Student: The target is a DUF1311 domain-containing protein from Enterobacter: MKVIYQKIYTIIESRNVPDVAKNFELAQKSWLVSRENWCDVQGFMIGSPMYSVFRMDMNISRVDDLNDLLDQIQN

The starting binder is an antibody Fv: VH: EVQLVESGGGLVQPGGSLRLSCAASGFTISDYPMHWVRKAPGKGLEWVARIDIGKGRTRYADSVKGRFTISADTSKNTAYLQMNSLRAEDTAVYYCSRLDFGPYGVKAYWGQGTLVTVSS VL: DIQMTQSPSSLSASVGDRVTITCRASQDVEDALAWYQEKPGKAPKLLIYSASFLESGVPSRFSGSRSGTDFTLTISSLQPEDFATYYCQQLLGRQDTFGQGTKVEIK

The predicted pose of the binder on its target:
């Protein structure tokens, strides 16, 4: 996830849009917090391995969304 | 019961085209990403393509990009792989598969495979 | 694209041996890593998901571990039915790439 995040951030930064770059950073930070909180809820309610599966599925989905964003801003 | 049944394999000449089908039962294909994976003789497994119908998203291996198209018909609950500009190195058994991220862990579902032979 | 470098490409072992197979990802794939067993004429079988979790019905002699971008499949005591080809697959990248495989043969 860090590699795709950094690629997108570098492109946004290169376009001299500091408010957009800040919002992208905040969006990703907020998503990471949300992931941890949801994983904690799932871990309490369901336990392992369900916690690990839920976390992995969230990460896969987020990286795929970030890849779509990358494709959009590169075109 | 989840089942995946591939069909449409056969013998084709280089430069030819072929369409593979993956008929799904026991689930709705718009709810899960569907994959094509191939096994060439004397080679390892190669991931080929993924479709996520719900998100309108497709992904391809570099080896097939521009030549193969993954698609689906939800009314037939069937995924497809359109293979164009076929090459000898595309000779393989082609599997469709589904990874299910469910409440009891991850489950993998595979079809039986369909053989594609690209030969003069 | 994320490359998976699997080693060794083949190994020979005896029943009862401890077998270790490794995969290295070219970039961080977190825990989105699966291990498969393939036998001739059969579809691949999922052994390990999320790097370290054993799939239902898979014998406990199989285990997986992660250290950063290095992943290990271990068979603690090799059995006759374990002679097969093994693959890792990463599930985090744009493409869901496999390692090139490790063939485990009887010595």
């Amino acid at each position: 996830m860090k590699v795709i995040y950094q690629k997108i951030y570098t492109i946004i930064e290169s376009r001299n849009v500091p408010d957009v770059a800040k919002n992208f950073e905040l969006a990703q930070k907020s998503w990471l917090v949300s992931r941890e909180n949801w994983c904690d809820v799932q871990g309490f309610m369901i336990g392992s391995p369900m916690y690990s599966v839920f976390r992995m599925d969230m990460n896969i989905s987020r990286v795929d969304d970030l890849n779509d964003l990358l494709d959009q801003i590169q075109n | 019961e989840v089942q995946l049944v591939e069909s449409g394999g056969g013998l084709v000449q280089p430069g030819g085209s072929l369409r593979l089908s993956c008929a799904a039962s026991g689930f709705t294909i718009s709810d899960y990403p569907m994959h094509w994976v191939r096994k060439a003789p004397g080679k390892g497994l190669e991931w080929v393509a993924r479709i996520d119908i719900g998100k309108g998203r497709t992904r391809y291996a570099d080896s097939v990009k521009g030549r193969f198209t993954i698609s689906a018909d939800t009314s037939k609950n069937t995924a497809y792989l359109q293979m164009n500009s076929l090459r000898a190195e595309d000779t393989a058994v082609y599997y469709c598969s589904r990874l299910d991220f469910g409440p009891y862990g991850v489950k993998a579902y595979w079809g039986q495979g369909t053989l594609v032979t690209v030969s003069s | 694209d994320i490359q998976m470098t699997q080693s060794p490409s083949s190994l020979s072992a005896s029943v009862g041996d401890r077998v270790t197979i490794t995969c290295r990802a070219s970039q961080d794939v977190e825990d989105a890593l699966a291990w498969y067993q393939e036998k001739p004429g059969k579809a691949p079988k999922l052994l390990i998901y999320s790097a370290s979790f054993l799939e239902s019905g898979v014998p406990s002699r199989f285990s997986g571990s992660r250290s950063g971008t290095d992943f290990t499949l271990t068979i603690s005591s090799l059995q006759p039915e374990d002679f097969a080809t093994y693959y890792c697959q990463q599930l985090l990248g744009r493409q869901d790439t496999f390692g090139q495989g490790t063939k485990v043969e009887i010595k």

Where do they meet?

Tutor: On a mostly helical surface, where V53, M56, I60 and V63 lie beside acidic D57, D64, D65, D68 and D71. Target residues go unprefixed, while H: and L: mark the binder's heavy and light chains, each numbered sequentially. All structures and mutation effects here are inferred by computation, not measured.

Student: The first step is Q to N at position L:27, which rests on V3, and L to V at L:91, which rests on I60. What happens to affinity?

Tutor: Predicted affinity falls sharply. L:N27 loses V3, L:V91 only grazes I60, and H:F101 lets go of M56, D57 and I60. The shorter side chains probably lack reach, though their effects can't be separated.

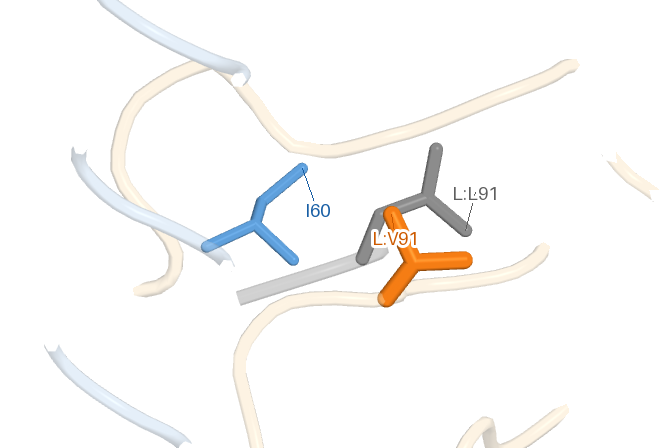
L to V at L:91 near I60; close-ups show old side chains gray, new ones orange and target residues blue. Dashes in these pictures mark polar contacts in a single prediction; the text counts only contacts that most of the models share.

Student: If L to R at L:91, against I60, were the only difference from the running best, would binding stay the same?

Tutor: No, it is predicted to decrease. Arginine hardly meets I60; leucine's branched, nonpolar shape probably fits better.

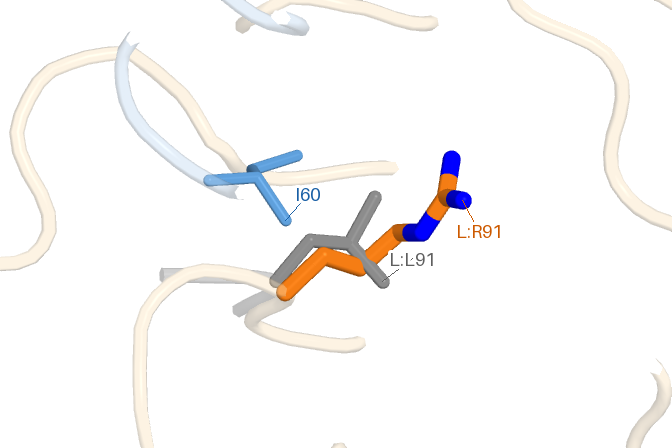
L to R at L:91, with I60.

Student: Take R to H at H:57, R to N at H:59, S to H at L:50 and F to N at L:53. Both arginines pair with D64 and D68, H:R57 also with D65; L:S50 brushes the site, and L:F53 covers P49 and S52. Is complex formation favoured?

Tutor: Strongly disfavoured in the prediction, with no reliable placement. Losing positive charge opposite the aspartates is one plausible cause.

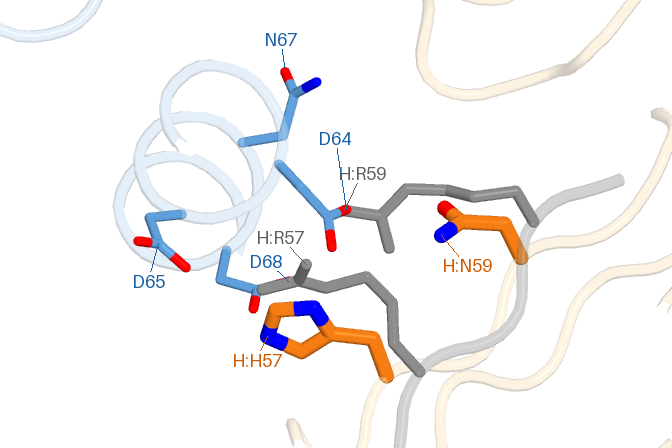
R to H at H:57 and R to N at H:59, with D64, D65 and D68.

Student: Next come R to S at H:50, Y to D at L:49, L to R at L:92 and R to W at L:94. The originals contact, respectively, D64; V53; N59, I60 and V63; and N67 and D71. Is binding better?

Tutor: No, it is modelled as far worse, and the pose is uncertain. Removing salt bridges while putting charges against nonpolar residues could explain that.

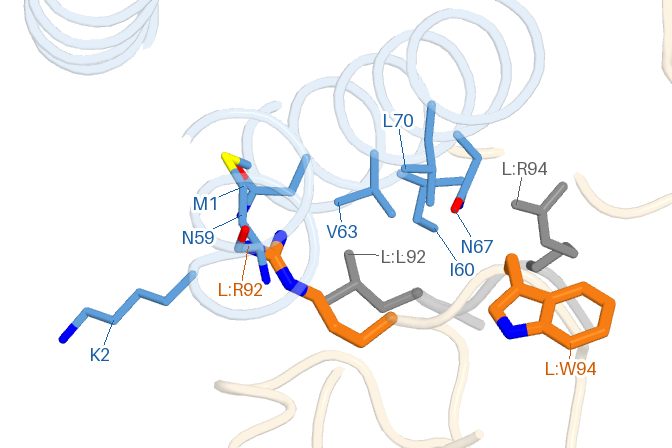
L to R at L:92 and R to W at L:94, overlaid on the earlier pose near I60, V63 and N67.

Student: Consider R to F at H:50, F to L at H:101, F to I at L:53 and L to K at L:91. H:F101 lies across M56, D57 and I60; the others meet D64, P49 and S52, and I60 respectively. Is this variant worse?

Tutor: Yes, much worse by prediction, with no dependable arrangement. Lost aromatic surface and a lost salt bridge may both contribute.

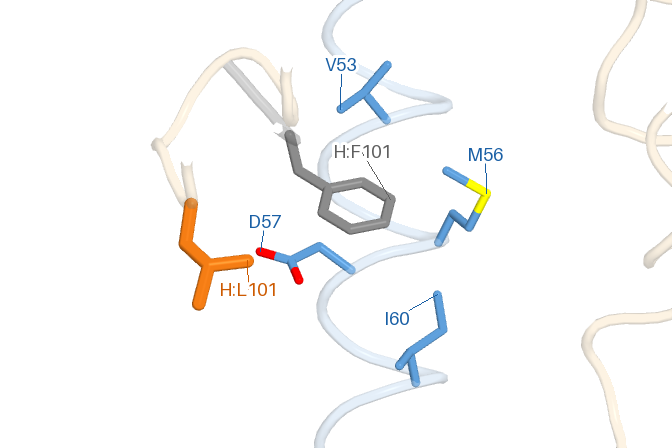
F to L at H:101, overlaid on the earlier pose near V53, M56, D57 and I60.

Student: Try R to F at H:57, Y to N at H:104, E to M at L:30 and G to A at L:93. H:R57 pairs with the aspartates, L:E30 hydrogen-bonds to N59, and the others touch little. Do we lose affinity?

Tutor: Yes, expected affinity drops steeply, and the pose is unresolved. Phenylalanine and methionine can't reproduce those polar bonds, which may be why.

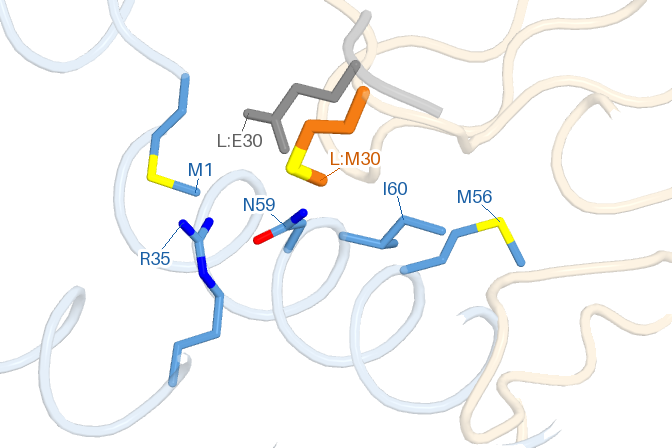
E to M at L:30, overlaid on the earlier pose near R35 and N59.

Student: What does L to W at L:92, against N59, I60 and V63, do to affinity?

Tutor: It lowers predicted affinity. Tryptophan keeps those partners and adds M1, but H:F101 loses M56 and H:V106 loses V53. Its bulk may shift the binder.

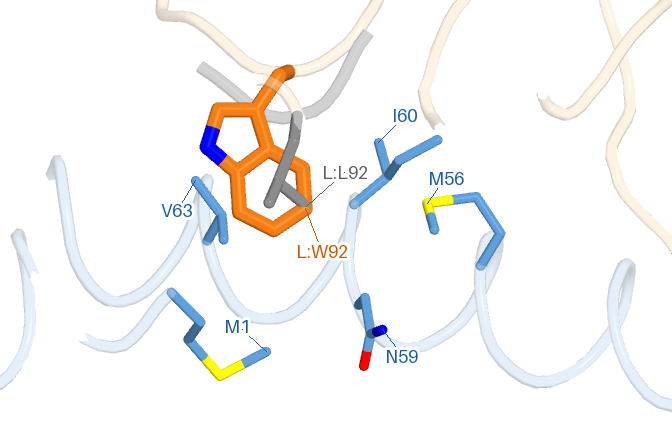
L to W at L:92, with M1, N59, I60 and V63.

Student: Suppose R to Y at H:50, G to L at H:105, D to P at L:31 and L to V at L:92. H:R50 pairs with D64, H:G105 skims V53, L:D31 skims M56, and L:L92 meets N59, I60 and V63. Would binding hold?

Tutor: No, computed binding decreases greatly, leaving no trustworthy pose. The D64 partner is gone, and replacing glycine or introducing proline might distort the loops.

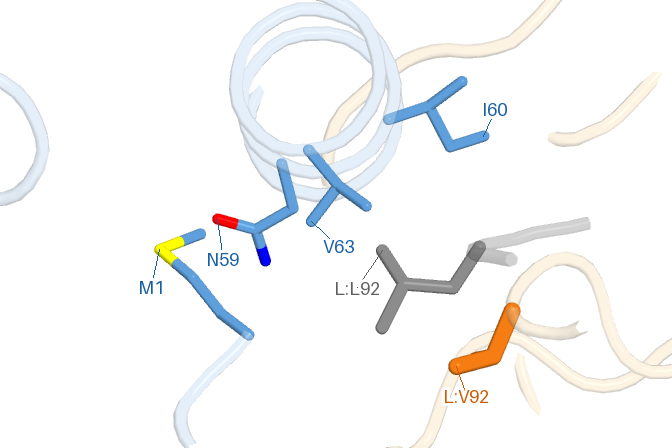
L to V at L:92, overlaid on the earlier pose near N59, I60 and V63.

Student: Now F to I at H:101, Y to M at H:104, G to A at H:105 and L to A at L:91. H:F101 and L:L91 share I60; the others make little contact. Is the complex favoured?

Tutor: Heavily disfavoured, the prediction says, without a convincing placement. Smaller side chains may leave I60 poorly covered.

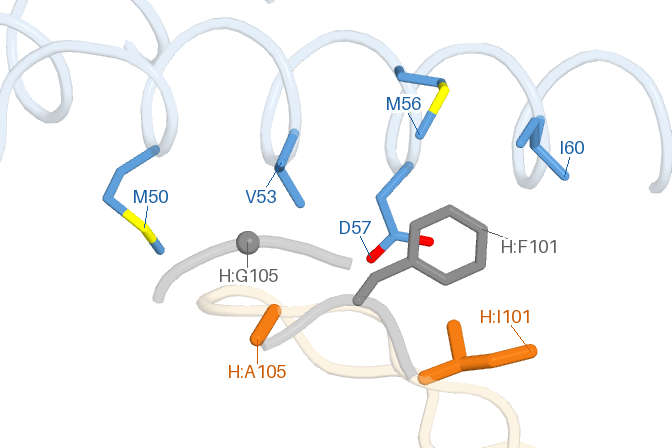
F to I at H:101 and G to A at H:105, overlaid on the earlier pose near V53, M56 and I60.

Student: Take F to Y at H:101, G to R at H:102, P to R at H:103 and L to R at L:91. The first and last contact I60; the middle two graze M50. Does it bind better?

Tutor: No, worse, as modelled. H:Y101 adds V53 and H:R103 reaches I46, but L:R91 and L:A32 make little of I60. L:R91 already hurts alone, so tyrosine isn't necessarily at fault.

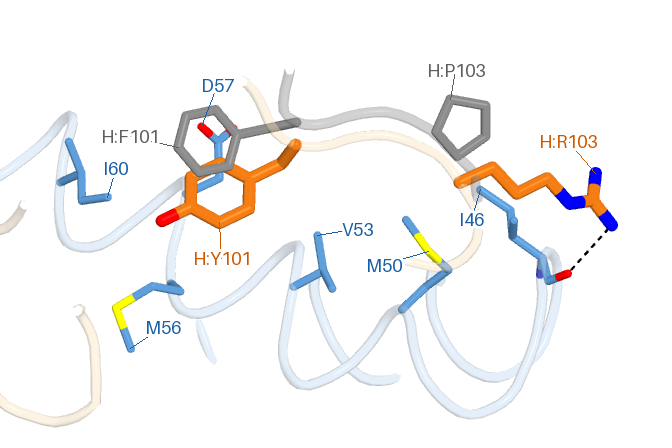
F to Y at H:101 and P to R at H:103, with I46, V53, M56 and I60.

Student: Next, A to V at L:32, touching M56 and I60, and Y to W at framework position L:49, touching V53. Is this worse than the running best?

Tutor: No, it is predicted to be better, and both mutations carry forward. Valine keeps the same partners, while tryptophan spreads over P49, S52 and V53, although L:L92 loses I60. Fuller nonpolar packing probably helps, but neither mutation can be credited alone.

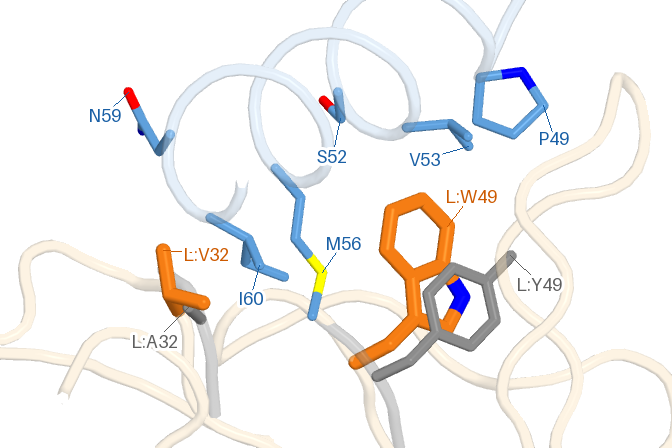
Y to W at L:49 and A to V at L:32, with P49, S52, V53, M56 and I60.

Student: L:E30 now pairs with R35 and hydrogen-bonds to N59. With E to D at L:30, do we lose affinity?

Tutor: No, predicted affinity holds, and the running best stands. Aspartate pairs with R55 instead, apparently a fair exchange.

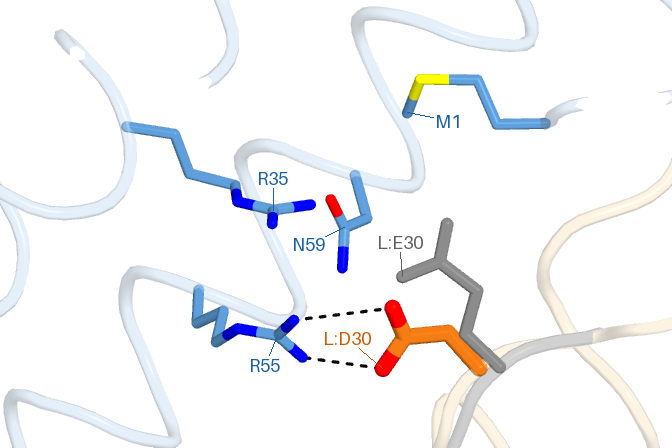
E to D at L:30, with R35, R55 and N59.

Student: What does P to A at H:103, brushing I46, S48, P49 and M50, do to affinity?

Tutor: Nothing meaningful in the prediction, so proline stays. Alanine's contacts are similarly faint, suggesting a peripheral position.

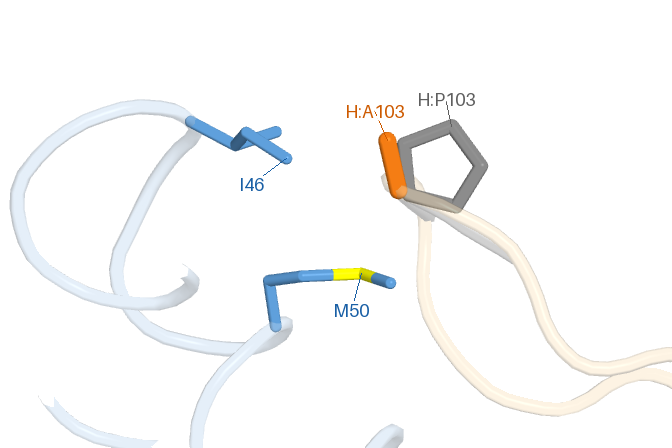
P to A at H:103, with I46 and M50.

Student: Consider Y to H at H:104, E to D at L:30, D to Q at L:31 and S to D at L:52. H:Y104 grazes P49, L:E30 meets R35 and N59, L:D31 pairs with R55, and L:S52 has no steady partner. Would binding stay the same?

Tutor: No, it is expected to increase, and all four are kept. L:D30 takes over R55 and bonds to N59, and L:V32 gains N59. H:H104 still only grazes P49, L:Q31 and L:D52 have no steady partner, and H:K55 loses D65. Since L:D30 alone is neutral, the contacts don't really explain the gain.

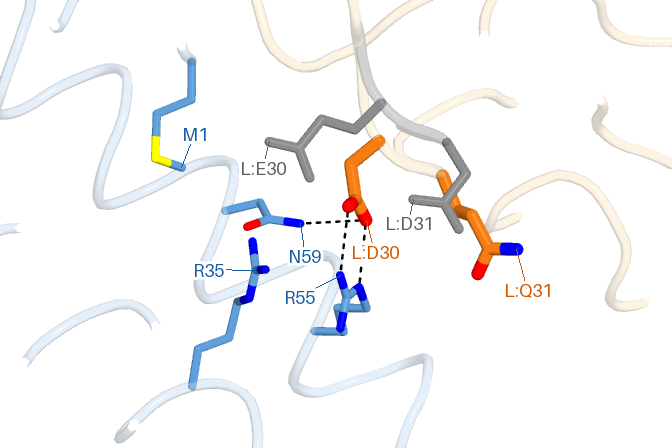
E to D at L:30 and D to Q at L:31, with R35, R55 and N59.

Student: Take R to N at H:59, paired with D64 and D68, and L to Y at L:92, against N59 and V63. Is complex formation favoured?

Tutor: Strongly disfavoured, by prediction. Tyrosine adds a hydrogen bond to M1's backbone, but H:N59 loses its hold on the target, and H:D52 sits near like-charged D64. Lost salt bridges and extra bulk are both plausible causes.

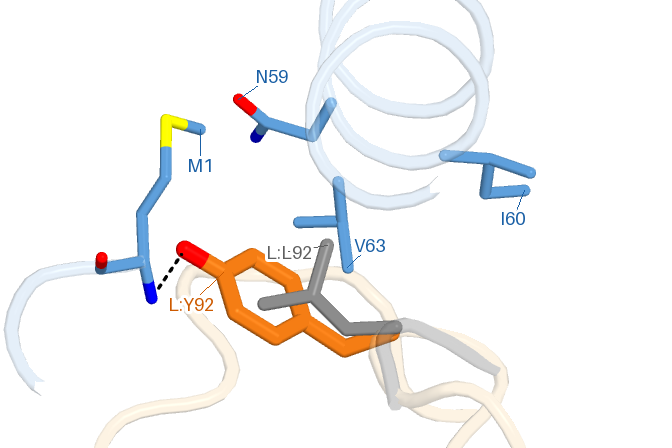
L to Y at L:92, with M1, N59, I60 and V63.

Student: H:Y32 has no steady target contact. Does the binder do better with Y to R at H:32?

Tutor: Yes, predicted binding improves, and it is kept. Arginine forms a salt bridge with D57, the likely reason. H:K55 also regains D65, though H:R59 loses D68.

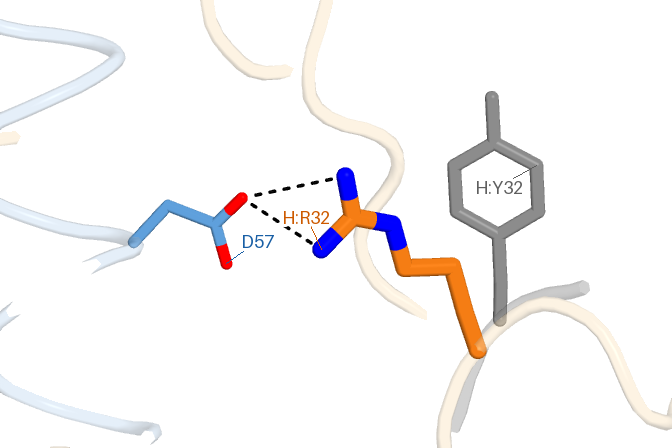
Y to R at H:32, with D57.

Student: Which design is best overall?

Tutor: That one, confidently placed and predicted to bind far better than the start: VH: EVQLVESGGGLVQPGGSLRLSCAASGFTISDRPMHWVRKAPGKGLEWVARIDIGKGRTRYADSVKGRFTISADTSKNTAYLQMNSLRAEDTAVYYCSRLDFGPHGVKAYWGQGTLVTVSS VL: DIQMTQSPSSLSASVGDRVTITCRASQDVDQVLAWYQEKPGKAPKLLIWSADFLESGVPSRFSGSRSGTDFTLTISSLQPEDFATYYCQQLLGRQDTFGQGTKVEIK

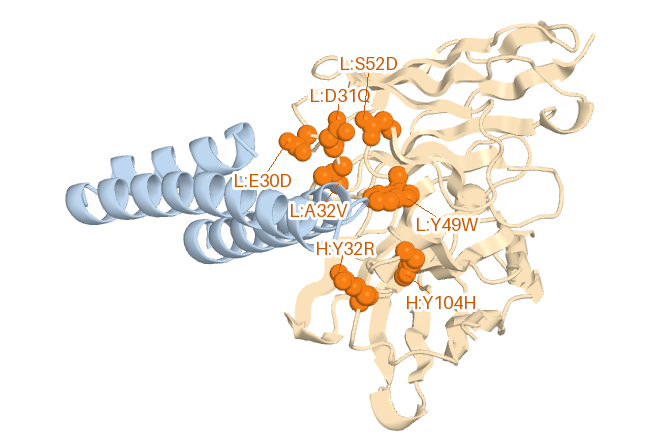
The final complex, target pale blue and binder pale orange, with changed side chains as orange spheres.

Student: So what does this target want?

Tutor: The predictions favour positive side chains facing its aspartates: H:R32 at D57; H:R50, H:K55, H:R57 and H:R59 around D64, D65 and D68; and L:R94 at D71. They favour aromatic rings at H:101, L:49 and L:53 over the stretch from P49 to D57, moderate aliphatic residues at L:32, L:91 and L:92 around M56, I60 and V63, and an acid at L:30 near R55. They argue against charge at L:91, bulky rings at L:92 and removing those arginines, though that last evidence comes only from combined mutations.